# Side-chain changes in a minibinder against the acyl carrier protein AcpK

The site on the bacterial polyketide biosynthesis acyl carrier protein AcpK mixes charge with grease. Aspartates lie among methionines, leucines and other nonpolar residues, so a binder must cover hydrophobic surface without stranding carboxylates away from water or a polar partner. All structures and binding effects here are model predictions, and experiments might show otherwise.

Target sequence: MTVDDIRSLIEQAVRQVVPGIGERRIDASDSLEALGADSMDRADIVMDVLAGMQLRVPLVETFGPRDIGELATRLHALSGQSAQRRG

Starting binder, 86 residues: MSRREVERLVRTAARAVREQRALGVSDDEMRESAKRLFRDQGIPDEVADVMWDFVKRQVDEEEDFDFDFDFDNDEDFQEALIALFQ

Here is the predicted structure of the unmutated complex.
């Protein structure tokens, strides 16, 4: 799963969670806050994305990123760290 | 923070428990995430513990997850609301 795939999952989750967003273009530089998501919405969005990735990480590991691009990069790194643990 | 916002917070936390449990996240990890969410909303830890217990009871005792919570009939939760809004 690529960073672009993860960004697509994030965008899909944002449109589902933030109904007022409509057909607004979502850029990688947008923050969830700027798109109208509060902290409860962010939790919902991240949970949707983690489920789509089948990634088993605590929510606290996903905190820190300031925009959608950074979030996608963080989640990609978390999935890769799991794959890199080999004998 | 209003009662309606507290009820929404409880519903969000309950969804988090259901979704993370389906992914195999442990109860301890879910509790820490929920308490982080409660703390971010300004909930004192002692109230957050009661809110977590309420959320867990609702999710554990529900046969379907439509989240039709009965906030008025849980005595511990009602006491937590009183402590929060006094």
């Amino acid at each position: 799963m690529t960073v672009d795939d993860i960004r697509s999952l994030i965008e899909q989750a944002v449109r589902q969670v933030v109904p007022g967003i409509g057909e607004r273009r979502i850029d990688a530089s947008d923050s969830l806050e700027a798109l109208g998501a509060d902290s409860m919405d962010r939790a919902d969005i991240v949970m949707d994305v983690l489920a789509g990735m089948q990634l088993r990480v605590p929510l606290v590991e996903t905190f820190g990123p300031r925009d959608i691009g950074e979030l996608a990069t963080r989640l990609h790194a978390l999935s890769g760290q799991s794959a890199q643990r080999r004998g | 923070m209003s009662r309606r916002e507290v009820e929404r917070l409880v519903r969000t936390a309950a969804r988090a428990v259901r979704e993370q449990r389906a992914l195999g996240v442990s109860d301890d990890e879910m509790r820490e995430s929920a308490k982080r969410l409660f703390r971010d909303q300004g909930i004192p830890d002692e109230v957050a513990d009661v809110m977590w217990d309420f959320v867990k009871r609702q999710v554990d005792e529900e046969e379907d997850f439509d989240f039709d919570f009965d906030f008025d009939n849980d005595e511990d939760f009602q006491e937590a609301l009183i402590a929060l809004f006094q």

The binder initially faces the site with its first two helices. Every mutation is in the binder, and each trial is compared with the baseline, the best design up to that point.

Trial 1. R15H reduces predicted binding. Arg15, on helix 1, forms salt bridges with the target's Asp44 and Asp48. Histidine is shorter and mostly neutral, so lost charge pairing is a likely cost in this design. The variant has no reliable pose, and the baseline stays.

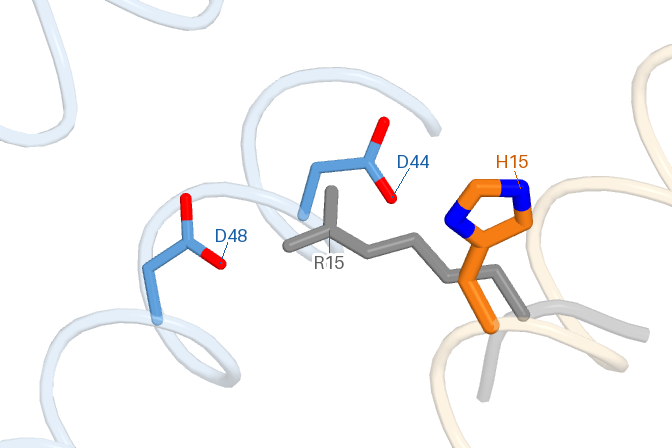
R15H beside target Asp44 and Asp48, with the old side chain gray, the new one orange and target residues blue. Throughout, dashed lines are the polar contacts of just the one model drawn; the discussion ignores those that don't recur across predictions.

Trial 2. With L37T, predicted binding is reduced. Leu37, on helix 2, only grazes the target's Ser39 and Met40, and the variant cannot be placed with confidence. Such marginal contacts do not explain the loss, though threonine's poorer fit to helices may matter. Leucine stays.

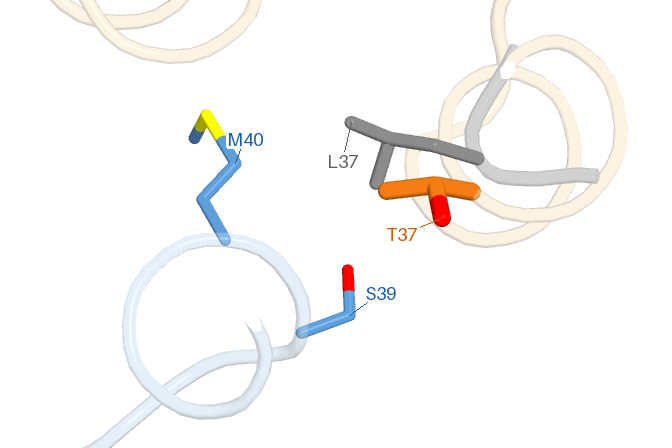
L37T near target Ser39 and Met40.

Trial 3. T12Y and Q20V together reduce predicted binding and are dropped. On helix 1, Thr12 rests against the target's Met40 and Gln20 against its Leu59. The variant's binding mode is uncertain. Tyrosine may be too bulky or valine too short, but the pair does not separate these possibilities.

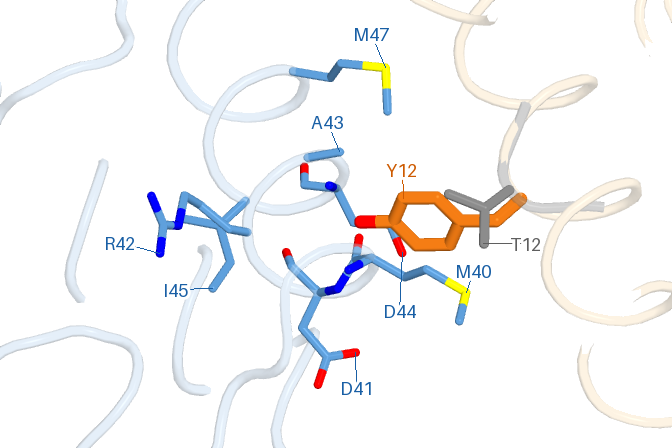
T12Y laid onto the earlier design's pose, among target residues including Met40, Ala43, Asp44 and Met47.

Trial 4. Predicted binding is improved by T12V with E19Q. Val12 keeps threonine's contact with the target's Met40, with a methyl in place of the hydroxyl. Gln19 still lies against the target's Met47 and adds a hydrogen bond to its backbone, while removing a negative charge near an acidic surface. Either could help, and both enter the baseline.

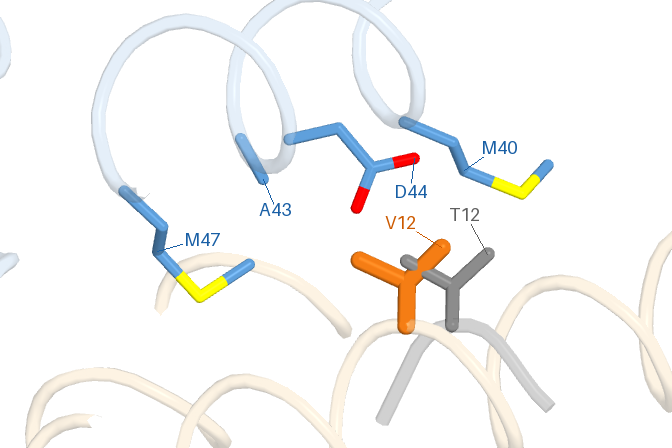
T12V with target Met40, Ala43, Asp44 and Met47.

Trial 5. R36I reduces predicted binding. Arg36, on helix 2, lies across the target's Val60 and Phe63, whereas isoleucine reaches only Phe63. A long, flexible chain seems to span this patch better than a short, branched one. The baseline keeps arginine.

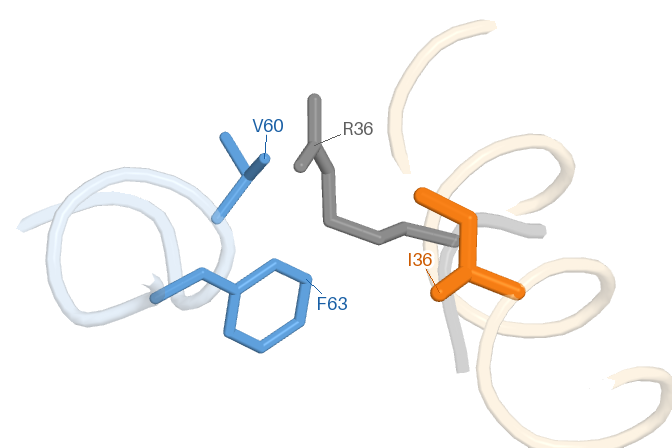
R36I beside target Val60 and Phe63.

Trial 6. The pair R8L and E29Q greatly reduces predicted binding and is discarded. Arg8, on helix 1, forms salt bridges with the target's Asp38 and Asp41 and touches Met40, while Glu29, on helix 2, contacts the target's Pro58. No dependable pose emerges. Leucine cannot pair with aspartate, which makes R8L the likelier cause, although it is not isolated.

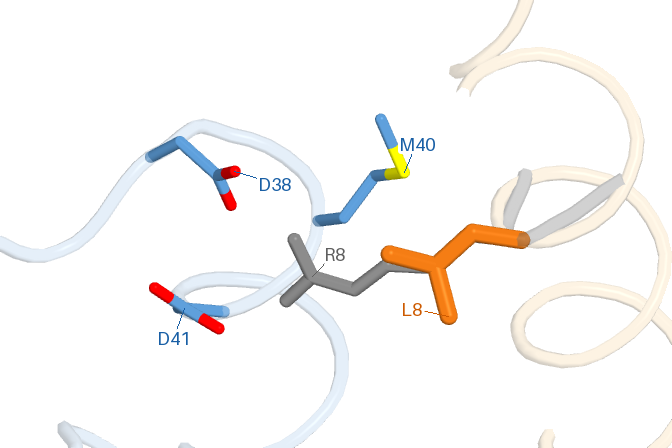
R8L laid onto the earlier design's pose, with target Asp38, Met40 and Asp41.

Trial 7. Predicted binding is greatly reduced by R15E. Arg15 now lies against the target's Asp44 and Met47 as well as pairing with Asp44 and Asp48. Glutamate would bring like charges together, a plausible reason why the variant finds no convincing pose. The baseline stands.

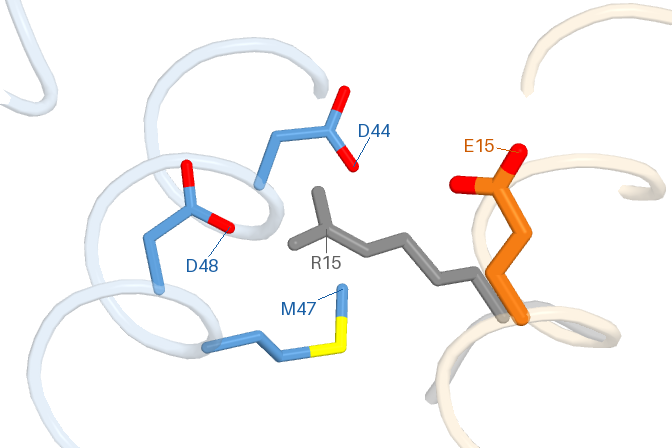
R15E laid onto the earlier design's pose, facing target Asp44, Met47 and Asp48.

Trial 8. R15Y greatly reduces predicted binding, and arginine is retained. The variant's placement is unresolved. Tyrosine carries no negative charge, so the result suggests that a large, rigid ring is itself a poor substitute beside the target's Asp44 and Asp48.

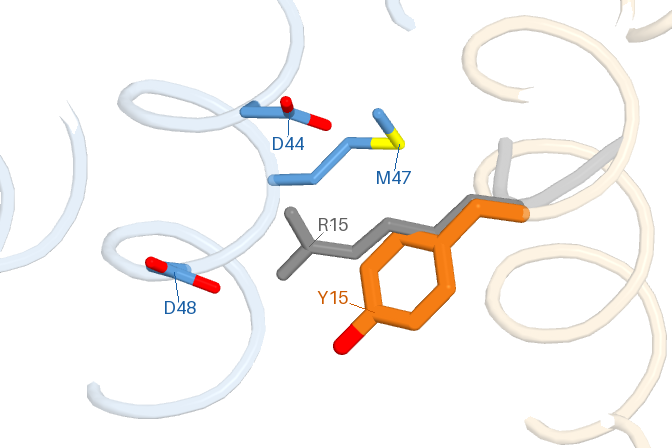
R15Y laid onto the earlier design's pose, near target Asp44, Met47 and Asp48.

Trial 9. Q19V improves predicted binding and joins the baseline. Valine gives up the hydrogen bond to the backbone of the target's Met47 but still packs against that residue, so the bond appears dispensable. The binder's Leu23 gains contact with target Leu50 and Ala51, and its Val12 with Asp44. Packing of binder Arg15 on Met47, Gln20 on Leu59 and Leu23 on Arg56 is lost. A compact nonpolar residue may let helix 1 settle more favorably.

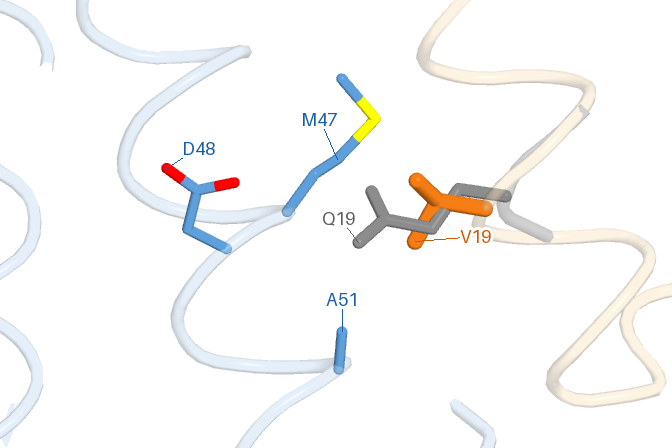
Q19V with target Met47, Asp48 and Ala51.

Trial 10. Predicted binding is essentially unchanged by E29Q with Q41L, and neither is kept. Gln29 still touches the target's Pro58 but lacks the salt bridge that Glu29 now makes with target Arg56. Leu41, on helix 2, trades a hydrogen bond to the target's Ser39 for packing on Ser39 and Met40. The effects may be small or may cancel. The tolerance of E29Q here adds to the suspicion of R8L in trial 6.

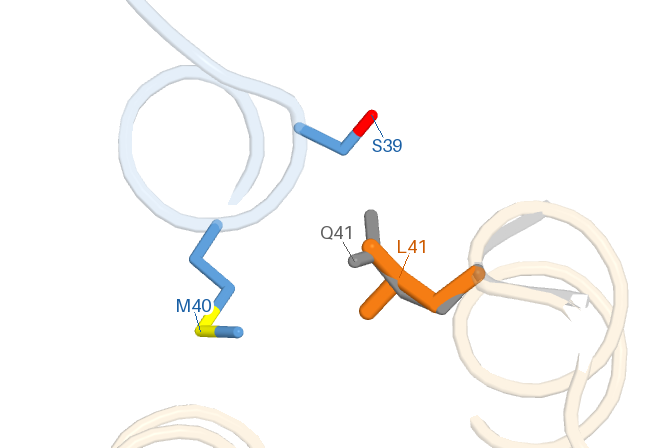
Q41L beside target Ser39 and Met40.

Trial 11. L9Q reduces predicted binding and is set aside. Both leucine and glutamine at this helix 1 position touch the target's Met40. The difference probably lies in the quality of the contact, since a polar amide is a poorer neighbor for methionine than a hydrocarbon.

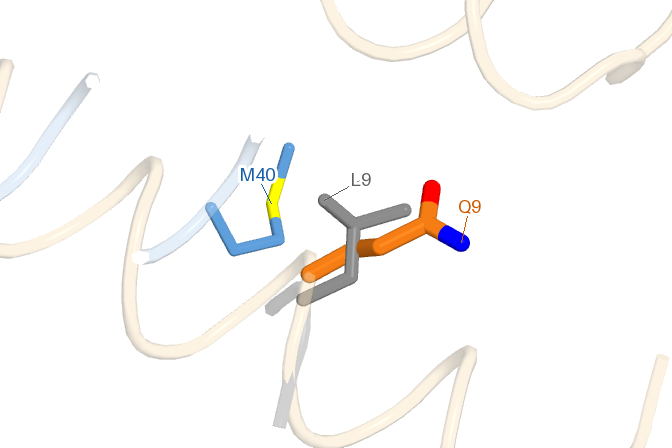
L9Q next to target Met40.

Trial 12. With V19F, predicted binding is reduced. The ring leaves the target's Met47 for Leu50 and Leu59, and the surrounding shifts of trial 9 reverse, including the loss of binder Leu23's contact with target Leu50 and Ala51. Phenylalanine seems to displace a useful neighbor, so valine remains.

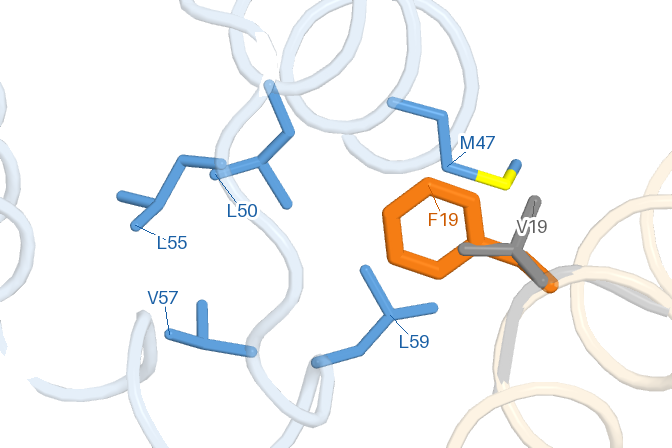
V19F with the old binder laid onto the new pose, among target Met47, Leu50, Leu55, Val57 and Leu59.

Trial 13. Q20M and R36M leave predicted binding about the same. Met20 exchanges glutamine's hydrogen bond to the target's Leu59 backbone for packing on Met47, Pro58 and Leu59. Met36 covers the target's Val60 and Phe63 as arginine does, consistent with reach mattering more than charge there. Neither mutation is carried forward.

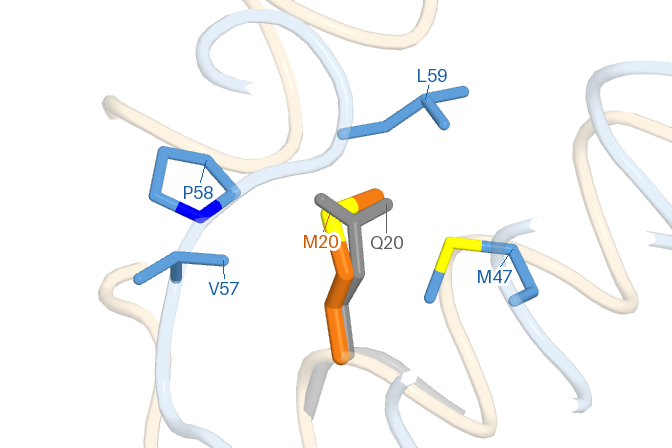
Q20M with target Met47, Val57, Pro58 and Leu59.

Trial 14. A16V improves predicted binding and is adopted. Ala16, on helix 1, touches only the target's Met47, while valine also reaches Leu59, apparently filling spare room between them. The binder's Gln20 gains a hydrogen bond to the target's Val57 backbone and contact with Pro58. A few contacts lapse, among them binder Glu29 with Pro58 and Arg36 with Val60.

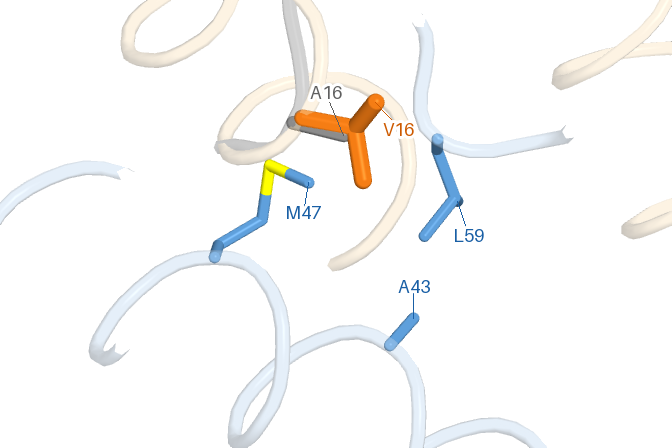
A16V among target Ala43, Met47 and Leu59.

Trial 15. Together, R15Y and L23K greatly reduce predicted binding, and both are dropped. Arg15 holds its salt bridges and a hydrogen bond to the target's Asp44 backbone. Leu23, late in helix 1, nestles against target Leu50, Ala51, Gln54 and Leu55. No credible pose is found. Lysine would put charge on a largely nonpolar patch, but R15Y was damaging alone and could account for the result.

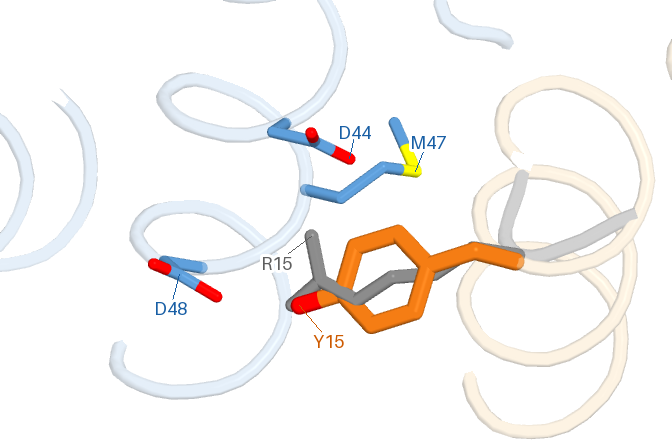
R15Y laid onto the earlier design's pose, beside target Asp44, Met47 and Asp48.

Trial 16. Predicted binding is improved by M30I with F54Y, and both pass into the baseline. Neither position, on helices 2 and 3 respectively, touches the target consistently before or after. Binder Gln20, Glu29 and Arg36 regain packing on target Leu59, Pro58 and Val60, while Glu29's salt bridge with Arg56 and binder Val25's contact with Val57 disappear. Direct contacts do not explain the gain, which may arise within the binder's fold.

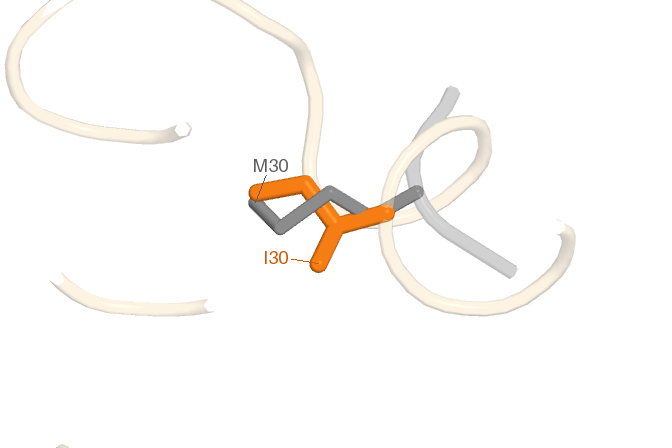
M30I, with no target residue close enough to be drawn.

Trial 17. R15H with R31K leaves predicted binding effectively unchanged, so the baseline holds. His15 loses arginine's polar bonds to the target's Asp44 and Asp48 and leans on Met47 instead. Position 31, on helix 2, has no lasting target contact with either residue. In contrast to trial 1, histidine is tolerated, perhaps because the remodelled interface depends less on these salt bridges, although R31K could also contribute.

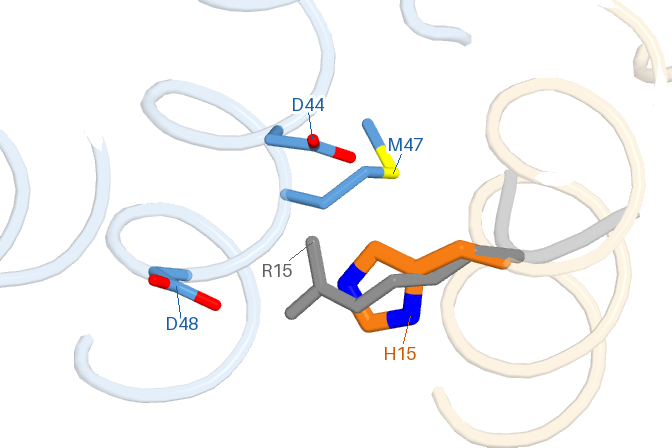
R15H near target Asp44, Met47 and Asp48.

Trial 18. Q20Y greatly reduces predicted binding and is not kept. Tyr20 preserves hydrogen bonds to the backbone of the target's Val57 and Leu59 and still touches Met47, but trades packing on Pro58 and Leu59 for Leu50. Binder Val16 loses Leu59, Leu23 loses Leu50, and Arg15 loses its backbone hydrogen bond to Asp44. As at position 19, an aromatic ring appears to crowd its neighbors.

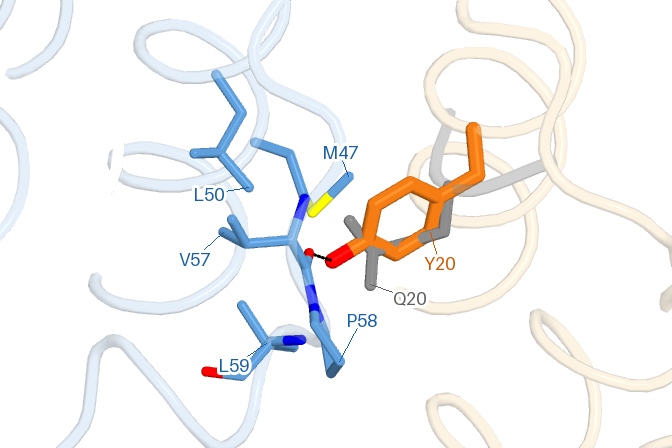
Q20Y with target Met47, Leu50, Val57, Pro58 and Leu59.

Trial 19. Predicted binding is greatly reduced by R8L with L23Q, and the baseline remains. Leu8 keeps contact with the target's Met40 but forfeits the salt bridges to Asp38 and Asp41. Gln23 forms hydrogen bonds involving backbone atoms with target Met47 and Arg56, in place of leucine's packing on Leu50, Ala51, Gln54 and Leu55. The binder's Arg15 also loses its salt bridge to Asp48. Both ends of the helix 1 contact change, so the blame cannot be divided.

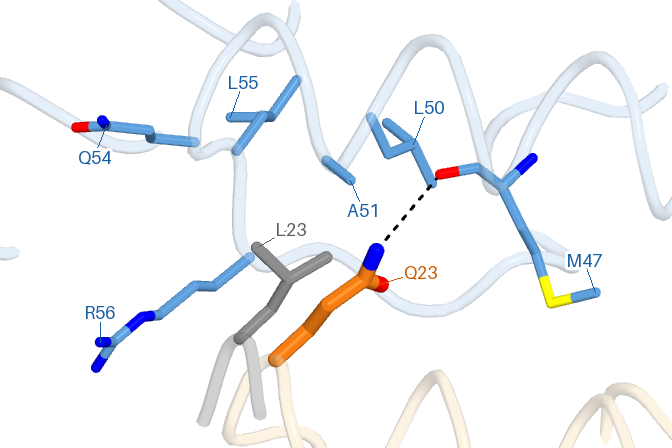
L23Q among target Met47, Leu50, Ala51, Gln54, Leu55 and Arg56.

The best design is the one from trial 16, carrying T12V, A16V, E19V, M30I and F54Y. Its predicted binding is greatly improved over the start, and its interface is modelled with confidence.

Final sequence: MSRREVERLVRVAARVVRVQRALGVSDDEIRESAKRLFRDQGIPDEVADVMWDYVKRQVDEEEDFDFDFDFDNDEDFQEALIALFQ

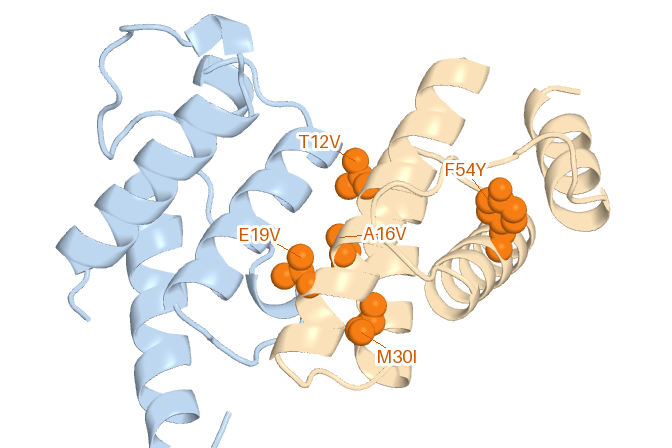
The final complex, with the target pale blue, the binder pale orange and side chains that differ from the start as orange spheres.

The predictions favor a binder whose helix 1 offers positive charge to the target's aspartates and compact hydrocarbon to the surface around them. Arg8 pairs with target Asp38 and Asp41, and Arg15 with Asp44 and Asp48. Histidine at 15 is tolerated only in a later design, alongside R31K. Leu9 suits the target's Met40, valines at 16 and 19 suit Met47, with Val16 also reaching Leu59, and Leu23 covers the patch from Leu50 to Leu55.

Position 20 appears to need a slender, flexible chain, such as glutamine, to follow the target from Val57 to Leu59. On helix 2, position 36 favors a long chain over target Val60 and Phe63, and position 37 favors leucine over threonine. Val12, Ile30 and Tyr54 belong to favored pairs, but their individual value is unknown.

The predictions disfavor glutamate at 15, large aromatic rings at 15, 19 and 20, and glutamine at 9. Replacing Arg8 with leucine, or Leu23 with a polar residue, also looks costly, though that evidence comes only from paired mutations.